Designing a nanobody against Streptomyces PqqD

The target is coenzyme PQQ synthesis protein D (PqqD) from Streptomyces, possibly a single domain of it: MAAPHPFGPEAVPRRSMSARMRKFRGKLIVANGPHAVELDEIGTFVFKRVDGQATVQGIAEQLAAEYDVSVQVAAEDIGELLADLAGSGVVEATAP

The starting binder is a nanobody: EVQLVESGGGVVQPGGSLRLSCVASRITDPDHTMAWYRQTPGNQRDWLATIFALGFTTYADSVKGRFTVSRDNAKNTVYLQMNSLRPEDTALYYCRDKKNGYWGQGTLVTVSS

A model of the two together, with the target as the first chain:
Amino acid sequence: MAAPHPFGPEAVPRRSMSARMRKFRGKLIVANGPHAVELDEIGTFVFKRVDGQATVQGIAEQLAAEYDVSVQVAAEDIGELLADLAGSGVVEATAP
Amino acid sequence: EVQLVESGGGVVQPGGSLRLSCVASRITDPDHTMAWYRQTPGNQRDWLATIFALGFTTYADSVKGRFTVSRDNAKNTVYLQMNSLRPEDTALYYCRDKKNGYWGQGTLVTVSS
């Protein structure tokens, strides 16, 4: 069973204050100190919408509309991505 | 119950390439999140790459530009293409089904002259 994480559909993710990002060869790299993750087009789409105001569901709706995919699958993937980025210290969930 | 079997490991010279495979048995929905890790003796498993259900991917910075994860859902298989291999890539490589929490048994990659 996958471990639970705080990025369900109603969660509001934000970037860590120490997170940095840069472009390299057309890909976005997001980092916090020694922890860096390279994102592709979809991961970049999601990360650019992590602003401390949009919910996971809201980002998923935008992703689903842009890429013509299921909103439910999008929300699940976004939650998993954000959990991985939180493990790297790049994003965090806001307090309820 | 799901079993994950990695294969494709072996001995390769520095600068060489290998393609690892991870075949999932008894999967009824093969397109969920899968990831690759590696482990050297005495250390924790290090995350390398993830492929998500929608098909997008993320990579650890240490392998960016050299490793590519991909998937063939018709074969219930996830691949890790490893290029420009270095001696520090020597490790036991694991795939993981992140949705269900399953690990494979690992396939050994040795990069040496």

The site combines an acidic helix, bearing the target's Glu76, Asp77, Glu80 and Asp84, with a hydrophobic patch around its Ile42, Val69, Val73 and Leu81 and a strand running through its Ala36 to Glu38. The nanobody's CDR2 loop lies across the helix and patch, its Tyr59 and Asp61 pair with the strand backbone, and CDR3 reaches the target's Asp84 and N-terminus.

All structures and effects described here are computed, and none has been confirmed by experiment. Residues are numbered sequentially along each chain, without an antibody numbering scheme. Each step mutates the working design, the best nanobody so far, and is compared with it.

Step 1. What happens when CDR2 receives F52H, A53V, T57N and T58R?

Result: Computed binding goes down sharply, and the starting nanobody remains the working design. The mutant has no reliably modelled position on the target. Before, the binder's Phe52 lay against the target's Asp77, Glu80 and Leu81, and its Thr58 against the target's Val37. A polar histidine or a bulky arginine may fit those places poorly.

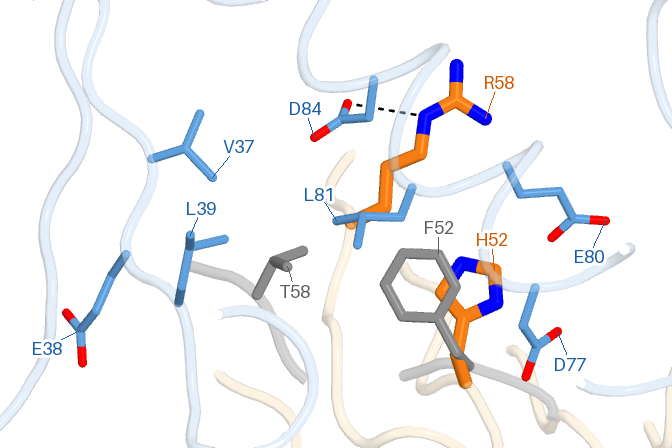
F52H and T58R near the target's Val37, Asp77, Glu80 and Leu81, with old side chains gray, new ones orange and target residues blue. The close-ups each come from a single predicted structure, whose polar contacts are dashed; a bond that most other predictions lack is treated as absent in the text.

Step 2. How does the nanobody fare with T33P in CDR1 and A53I in CDR2?

Result: The pair is predicted to strengthen binding and enters the working design. Pro33 rests on the target's Glu80, which threonine only grazed. Ile53 keeps the backbone hydrogen bond to the target's Asp77 and adds packing against Val73, Glu76 and Asp77. Fuller coverage of the helix may outweigh the backbone bond lost between the binder's Lys99 and the target's Ala2.

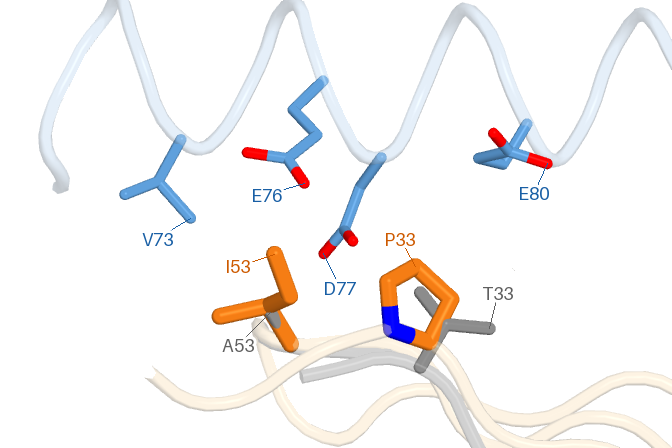
A53I and T33P beside the target's Val73, Glu76, Asp77 and Glu80.

Step 3. What follows from P30E and D31P in CDR1, with K98R and N100T in CDR3?

Result: This design comes out ahead in the prediction, and all four mutations are kept. Arg98 forms salt bridges with the target's Glu80 and Asp84, as lysine did, and its broad guanidinium group may suit the paired acids. However, Thr100 gives up a backbone bond to the target's Ala2, Glu30 sits near the target's like-charged Glu76, and position 31 still makes no lasting contact. The contacts do not explain the gain.

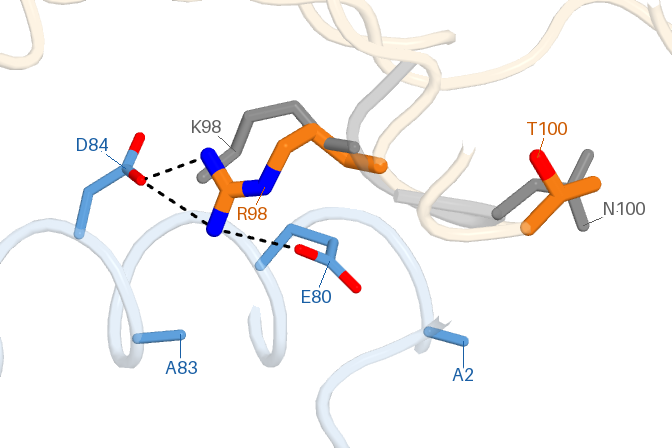
K98R and N100T with the target's Ala2, Glu80 and Asp84.

Step 4. What do P33E, F56L and G101D do together?

Result: They are predicted to diminish binding greatly and are dropped. Glu33 brings negative charge up to the target's Asp77 and Glu80, where repulsion is likely. In CDR2, Leu56 still meets the target's Ile42 and Leu81 but misses Gly43 and Asp77, which phenylalanine covered. Asp101, like glycine, hardly reaches the target.

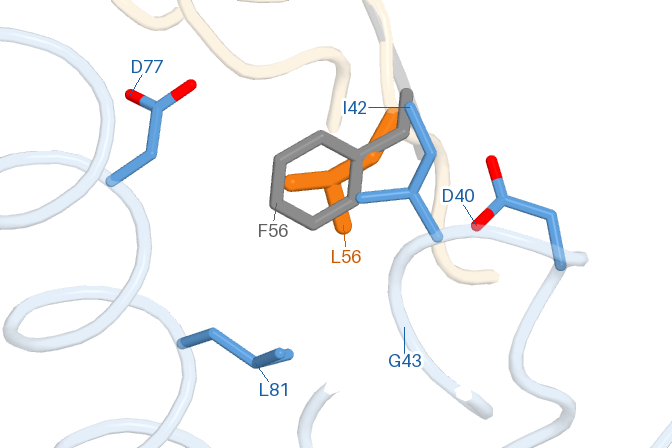
F56L among the target's Ile42, Gly43, Asp77 and Leu81.

Step 5. What is the effect of T50L and F56Y in CDR2?

Result: The pair is computed to be strongly unfavorable, yields no dependable complex and is discarded. Leucine cannot make the side-chain hydrogen bond that Thr50 offered the target's Asp84. Tyrosine adds a hydroxyl to a ring that sat by the target's Ile42 and Leu81, possibly with no room or partner for it.

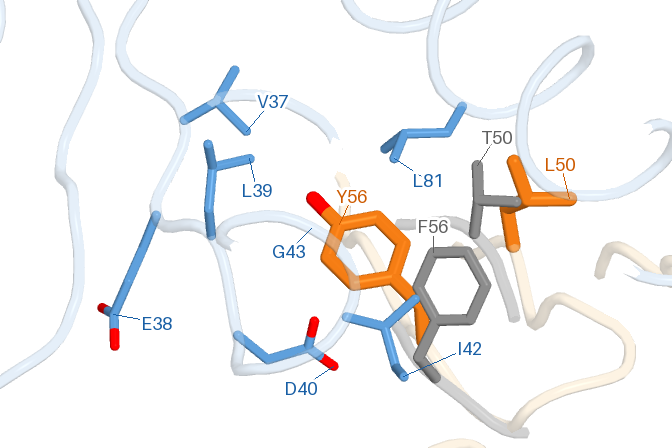
F56Y and T50L near the target's Val37, Ile42, Gly43 and Leu81.

Step 6. How does the interface respond to F56I, T58D and G101E?

Result: Computed binding falls steeply, the binder's placement becomes uncertain, and the working design stands. Isoleucine replaces the flat ring that lay on the target's Ile42 and Gly43, while aspartate puts a charge where threonine touched the target's nonpolar Val37. Extra negative charge at binder positions 58 and 101 may also suit this acidic site badly.

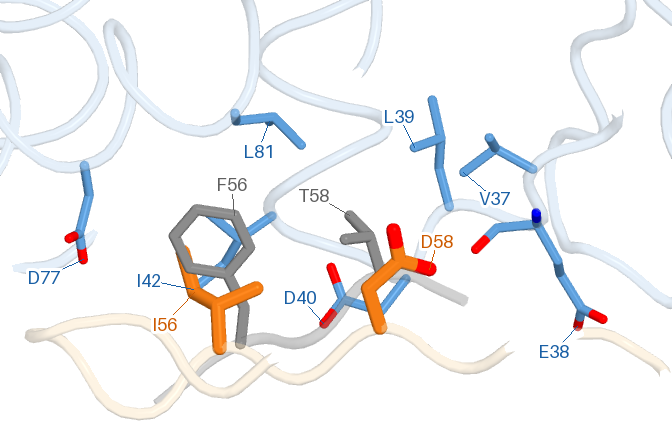
F56I and T58D near the target's Val37, Glu38, Ile42 and Leu81.

Step 7. Where do P33L, I53V, T57R and Y59F leave the design?

Result: It comes out far behind in the prediction, so none is kept. Leu33 still touches the target's Glu80, and positions 57 and 59 retain their backbone bonds to the target's Asp40 and Glu38. The shorter Val53 no longer reaches the target's Glu76. Elsewhere, the binder's Thr50 loses its bond to the target's Asp84, and its Lys64 and Lys99 lose packing, suggesting a wider loosening.

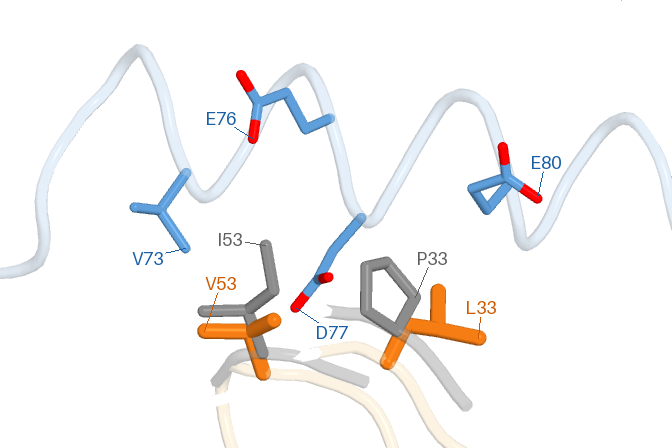
I53V and P33L along the target's Val73, Glu76, Asp77 and Glu80.

Step 8. What comes of pairing F52L with G101A?

Result: The pair is predicted to weaken binding greatly and is set aside. Leu52 keeps contact with the target's Asp77 and Leu81 but loses Glu80. Position 101 only brushes the target's N-terminus before and after, so the smaller surface at 52 is the likelier cause, although it is not tested alone.

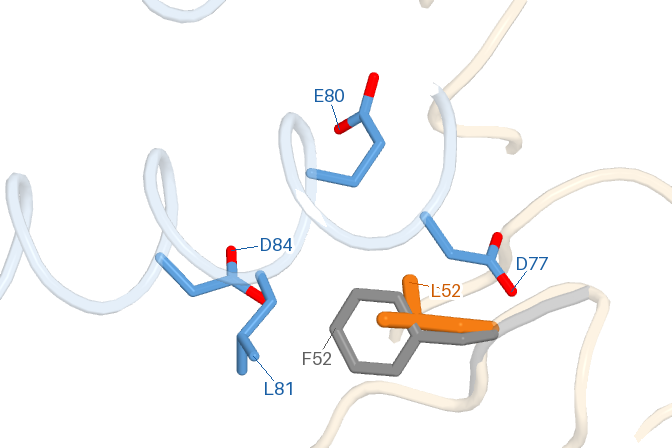
F52L against the target's Asp77, Glu80 and Leu81.

Step 9. What happens with L54I and T58N in CDR2?

Result: Computed binding drops a long way, with no trustworthy arrangement of the two chains, and neither mutation stays. Leu54 had nestled against the target's Val69, Val73 and Ala74 while its backbone bonded to Asp77. Isoleucine branches nearer the backbone and may disturb that fit, and Asn58 puts a more polar group by the target's Val37.

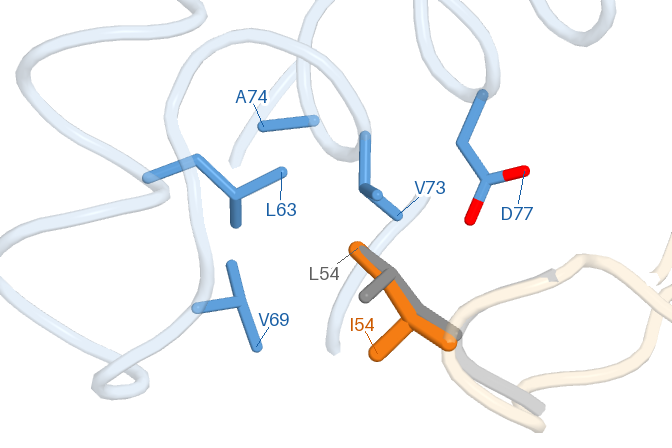
L54I by the target's Val69, Val73, Ala74 and Asp77.

Step 10. How do L54H in CDR2 and R96S in CDR3 fare?

Result: They are computed to be highly unfavorable and are dropped. No convincing complex emerges. Histidine would bring a polar ring to the target's hydrophobic Val69 and Val73. Arg96 had only skimmed the target's Met1 and Ala3, though it could matter for the nanobody's own shape or charge.

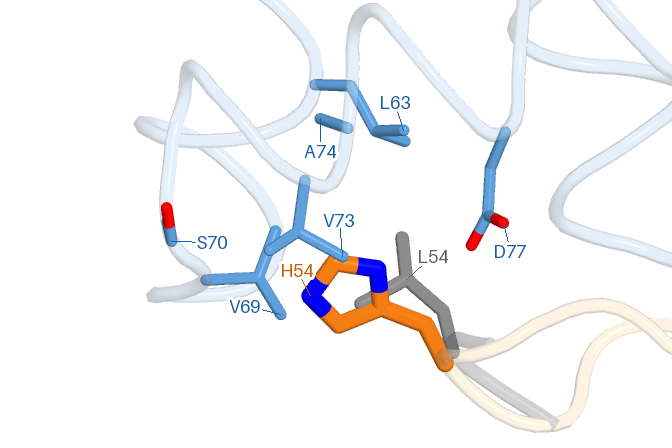
L54H by the target's Leu63, Val69, Val73 and Ala74.

Step 11. What do T28S and P33I change in CDR1?

Result: They are predicted to diminish binding, and the working design stays as it is. Position 28 makes no persistent contact either way. Ile33 touches the target's Glu76 and Asp77 as well as Glu80, while the binder's Lys99 stops packing against that Glu76. Broader contact does not help here, perhaps because proline's rigidity steadies the loop.

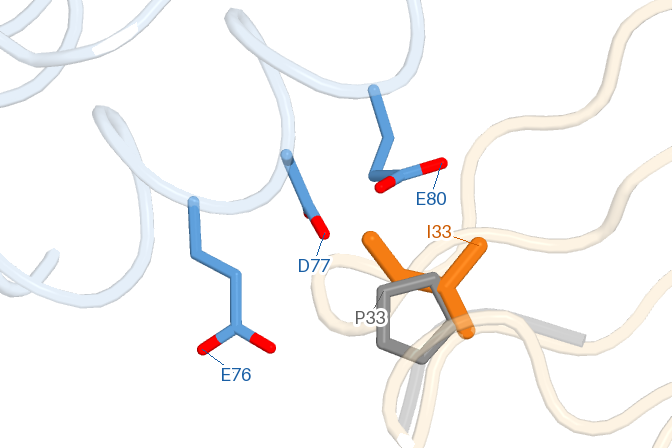
P33I beside the target's Glu76, Asp77 and Glu80.

Step 12. What if CDR2 takes T50V, F52W, I53N and Y59F?

Result: The design comes out behind in the prediction and is not adopted. Val50 lacks the hydroxyl that bonded to the target's Asp84. Trp52 covers the same residues as phenylalanine, and Phe59 keeps the strand pairing. Asn53 gains a side-chain hydrogen bond to the target's Asp77 but leaves Glu76. The binder's Pro33 also comes off the target's Glu80, possibly displaced by the larger ring.

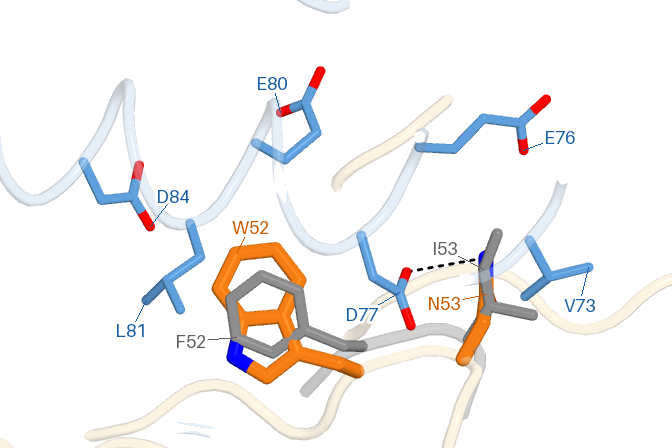
F52W and I53N along the target's Val73, Asp77, Glu80 and Leu81.

Step 13. What is the outcome of P33Y, T57N, Y59W and R96Y?

Result: Computed binding goes down by a wide margin, and all four are discarded. Tyr33 gains hydrogen bonds to the target's Asp77, Tyr96 bonds to the target's Met1 backbone, and Asn57 keeps the backbone bond to the target's Asp40. But the binder's Trp59 and Asp61 no longer pair with the backbone of the target's Glu38 and Ala36. Losing that strand pairing probably costs more than the new bonds supply.

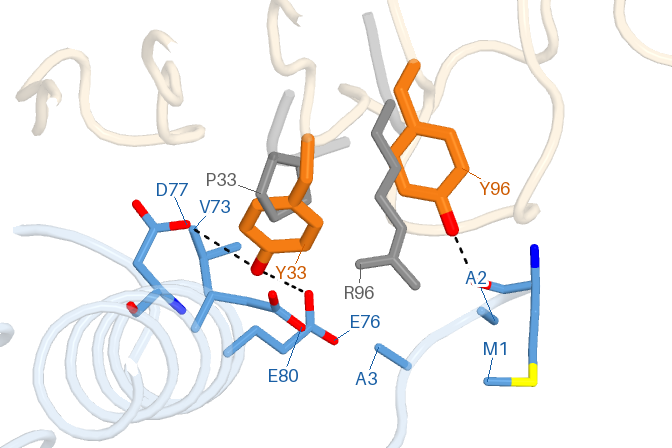
P33Y and R96Y with the target's Met1, Asp77 and Glu80.

Step 14. How do L54F, F56L, Y59K and G101R act in combination?

Result: They are predicted to weaken binding and are not carried forward. Phe54 extends to the target's Ile42 and Leu63, and Arg101 settles on its Ala3. Lys59 forms a salt bridge with the target's Glu38 but also nears its positive Lys27. Meanwhile, the binder's Leu56, Pro33, Thr50 and Ile53 each lose a contact with the acidic helix, which may outweigh the additions.

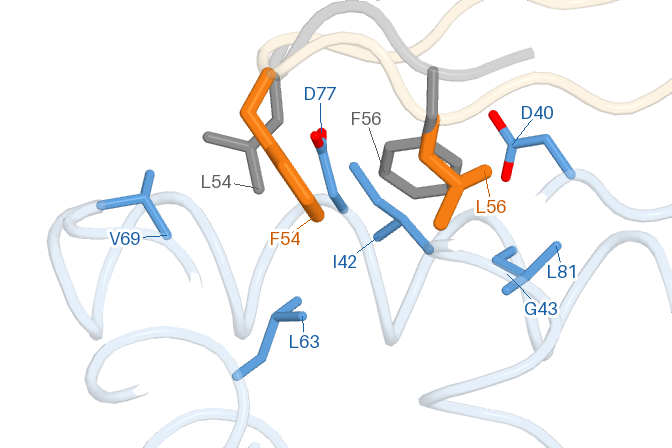
L54F and F56L among the target's Ile42, Leu63, Val69 and Leu81.

Step 15. What do I53T, T58A and G101R bring?

Result: They are predicted to boost binding and join the working design. Thr53 still rests on the target's Val73 and now holds Asp77 through both side chain and backbone. Ala58 only skims the strand, Arg101 lies against the target's Pro4, and the binder's Phe56 leaves the target's Leu81. Threonine's hydroxyl plausibly suits the acid, but no mutation can take sole credit: Asn53 made a similar bond in step 12, and Arg101 was present in step 14.

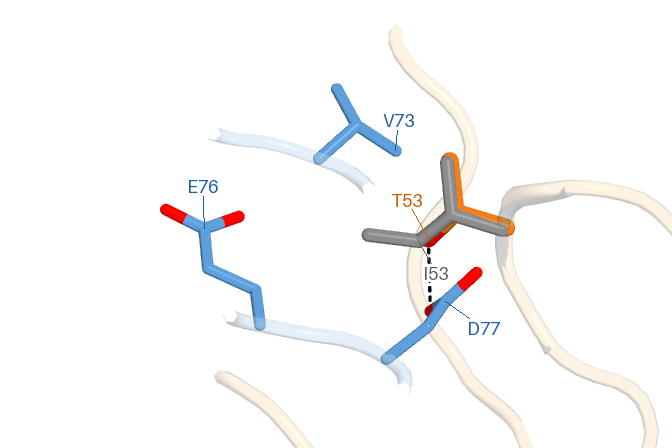
I53T beside the target's Val73, Glu76 and Asp77.

Step 16. What happens with F56H and K99R?

Result: The pair is computed to be unfavorable and is dropped. Arg99 preserves lysine's salt bridge with the target's Glu76. His56 touches only the target's Ile42, giving up Gly43 and Asp77, so the smaller, more polar ring is the likelier cause.

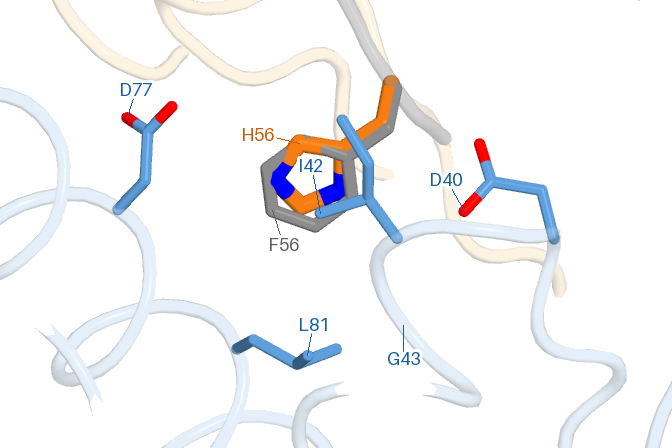
F56H near the target's Ile42, Gly43 and Asp77.

The best design overall comes from step 15 and carries P30E, D31P, T33P, A53T, T58A, K98R, N100T and G101R. It has a confidently modelled interface and comes out far ahead of the start in the prediction: EVQLVESGGGVVQPGGSLRLSCVASRITDEPHPMAWYRQTPGNQRDWLATIFTLGFTAYADSVKGRFTVSRDNAKNTVYLQMNSLRPEDTALYYCRDRKTRYWGQGTLVTVSS

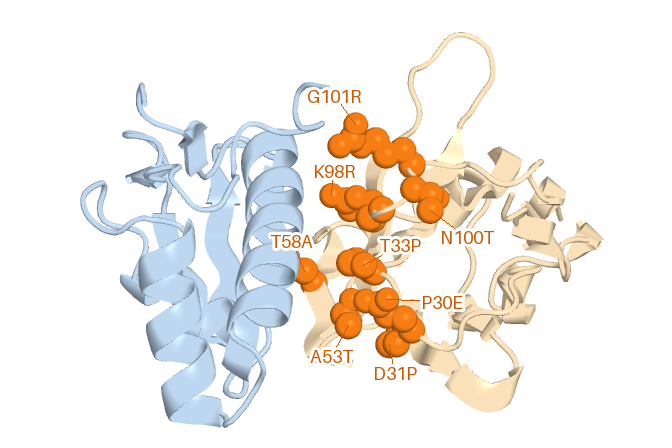
The final complex, with the target pale blue, the binder pale orange and side chains that differ from the start shown as orange spheres.

What does this target want from a binder? Since mutations always came in groups, each preference is an inference. The predictions favor a hydrophobic CDR2 core, with Phe52 on the target's Asp77, Glu80 and Leu81, Leu54 on its Val69, Val73 and Ala74, and Phe56 on its Ile42 and Gly43. Every design that replaced one of these fell behind. They also favor intact backbone bonds from binder positions 57, 59 and 61 to the target's Asp40, Glu38 and Ala36.

Along the acidic helix, the predictions favor hydrogen-bond donors and positive charge: the binder's Thr50 for the target's Asp84, Thr53 for Asp77, Arg98 for Glu80 and Asp84, and Lys99 for Glu76. Proline suits binder position 33, and a small residue suits 58. The things to avoid are acids at binder positions 33, 58 and 101, a nonpolar residue at 50, and bulkier side chains that add contacts at the expense of the strand pairing or the grip on the helix.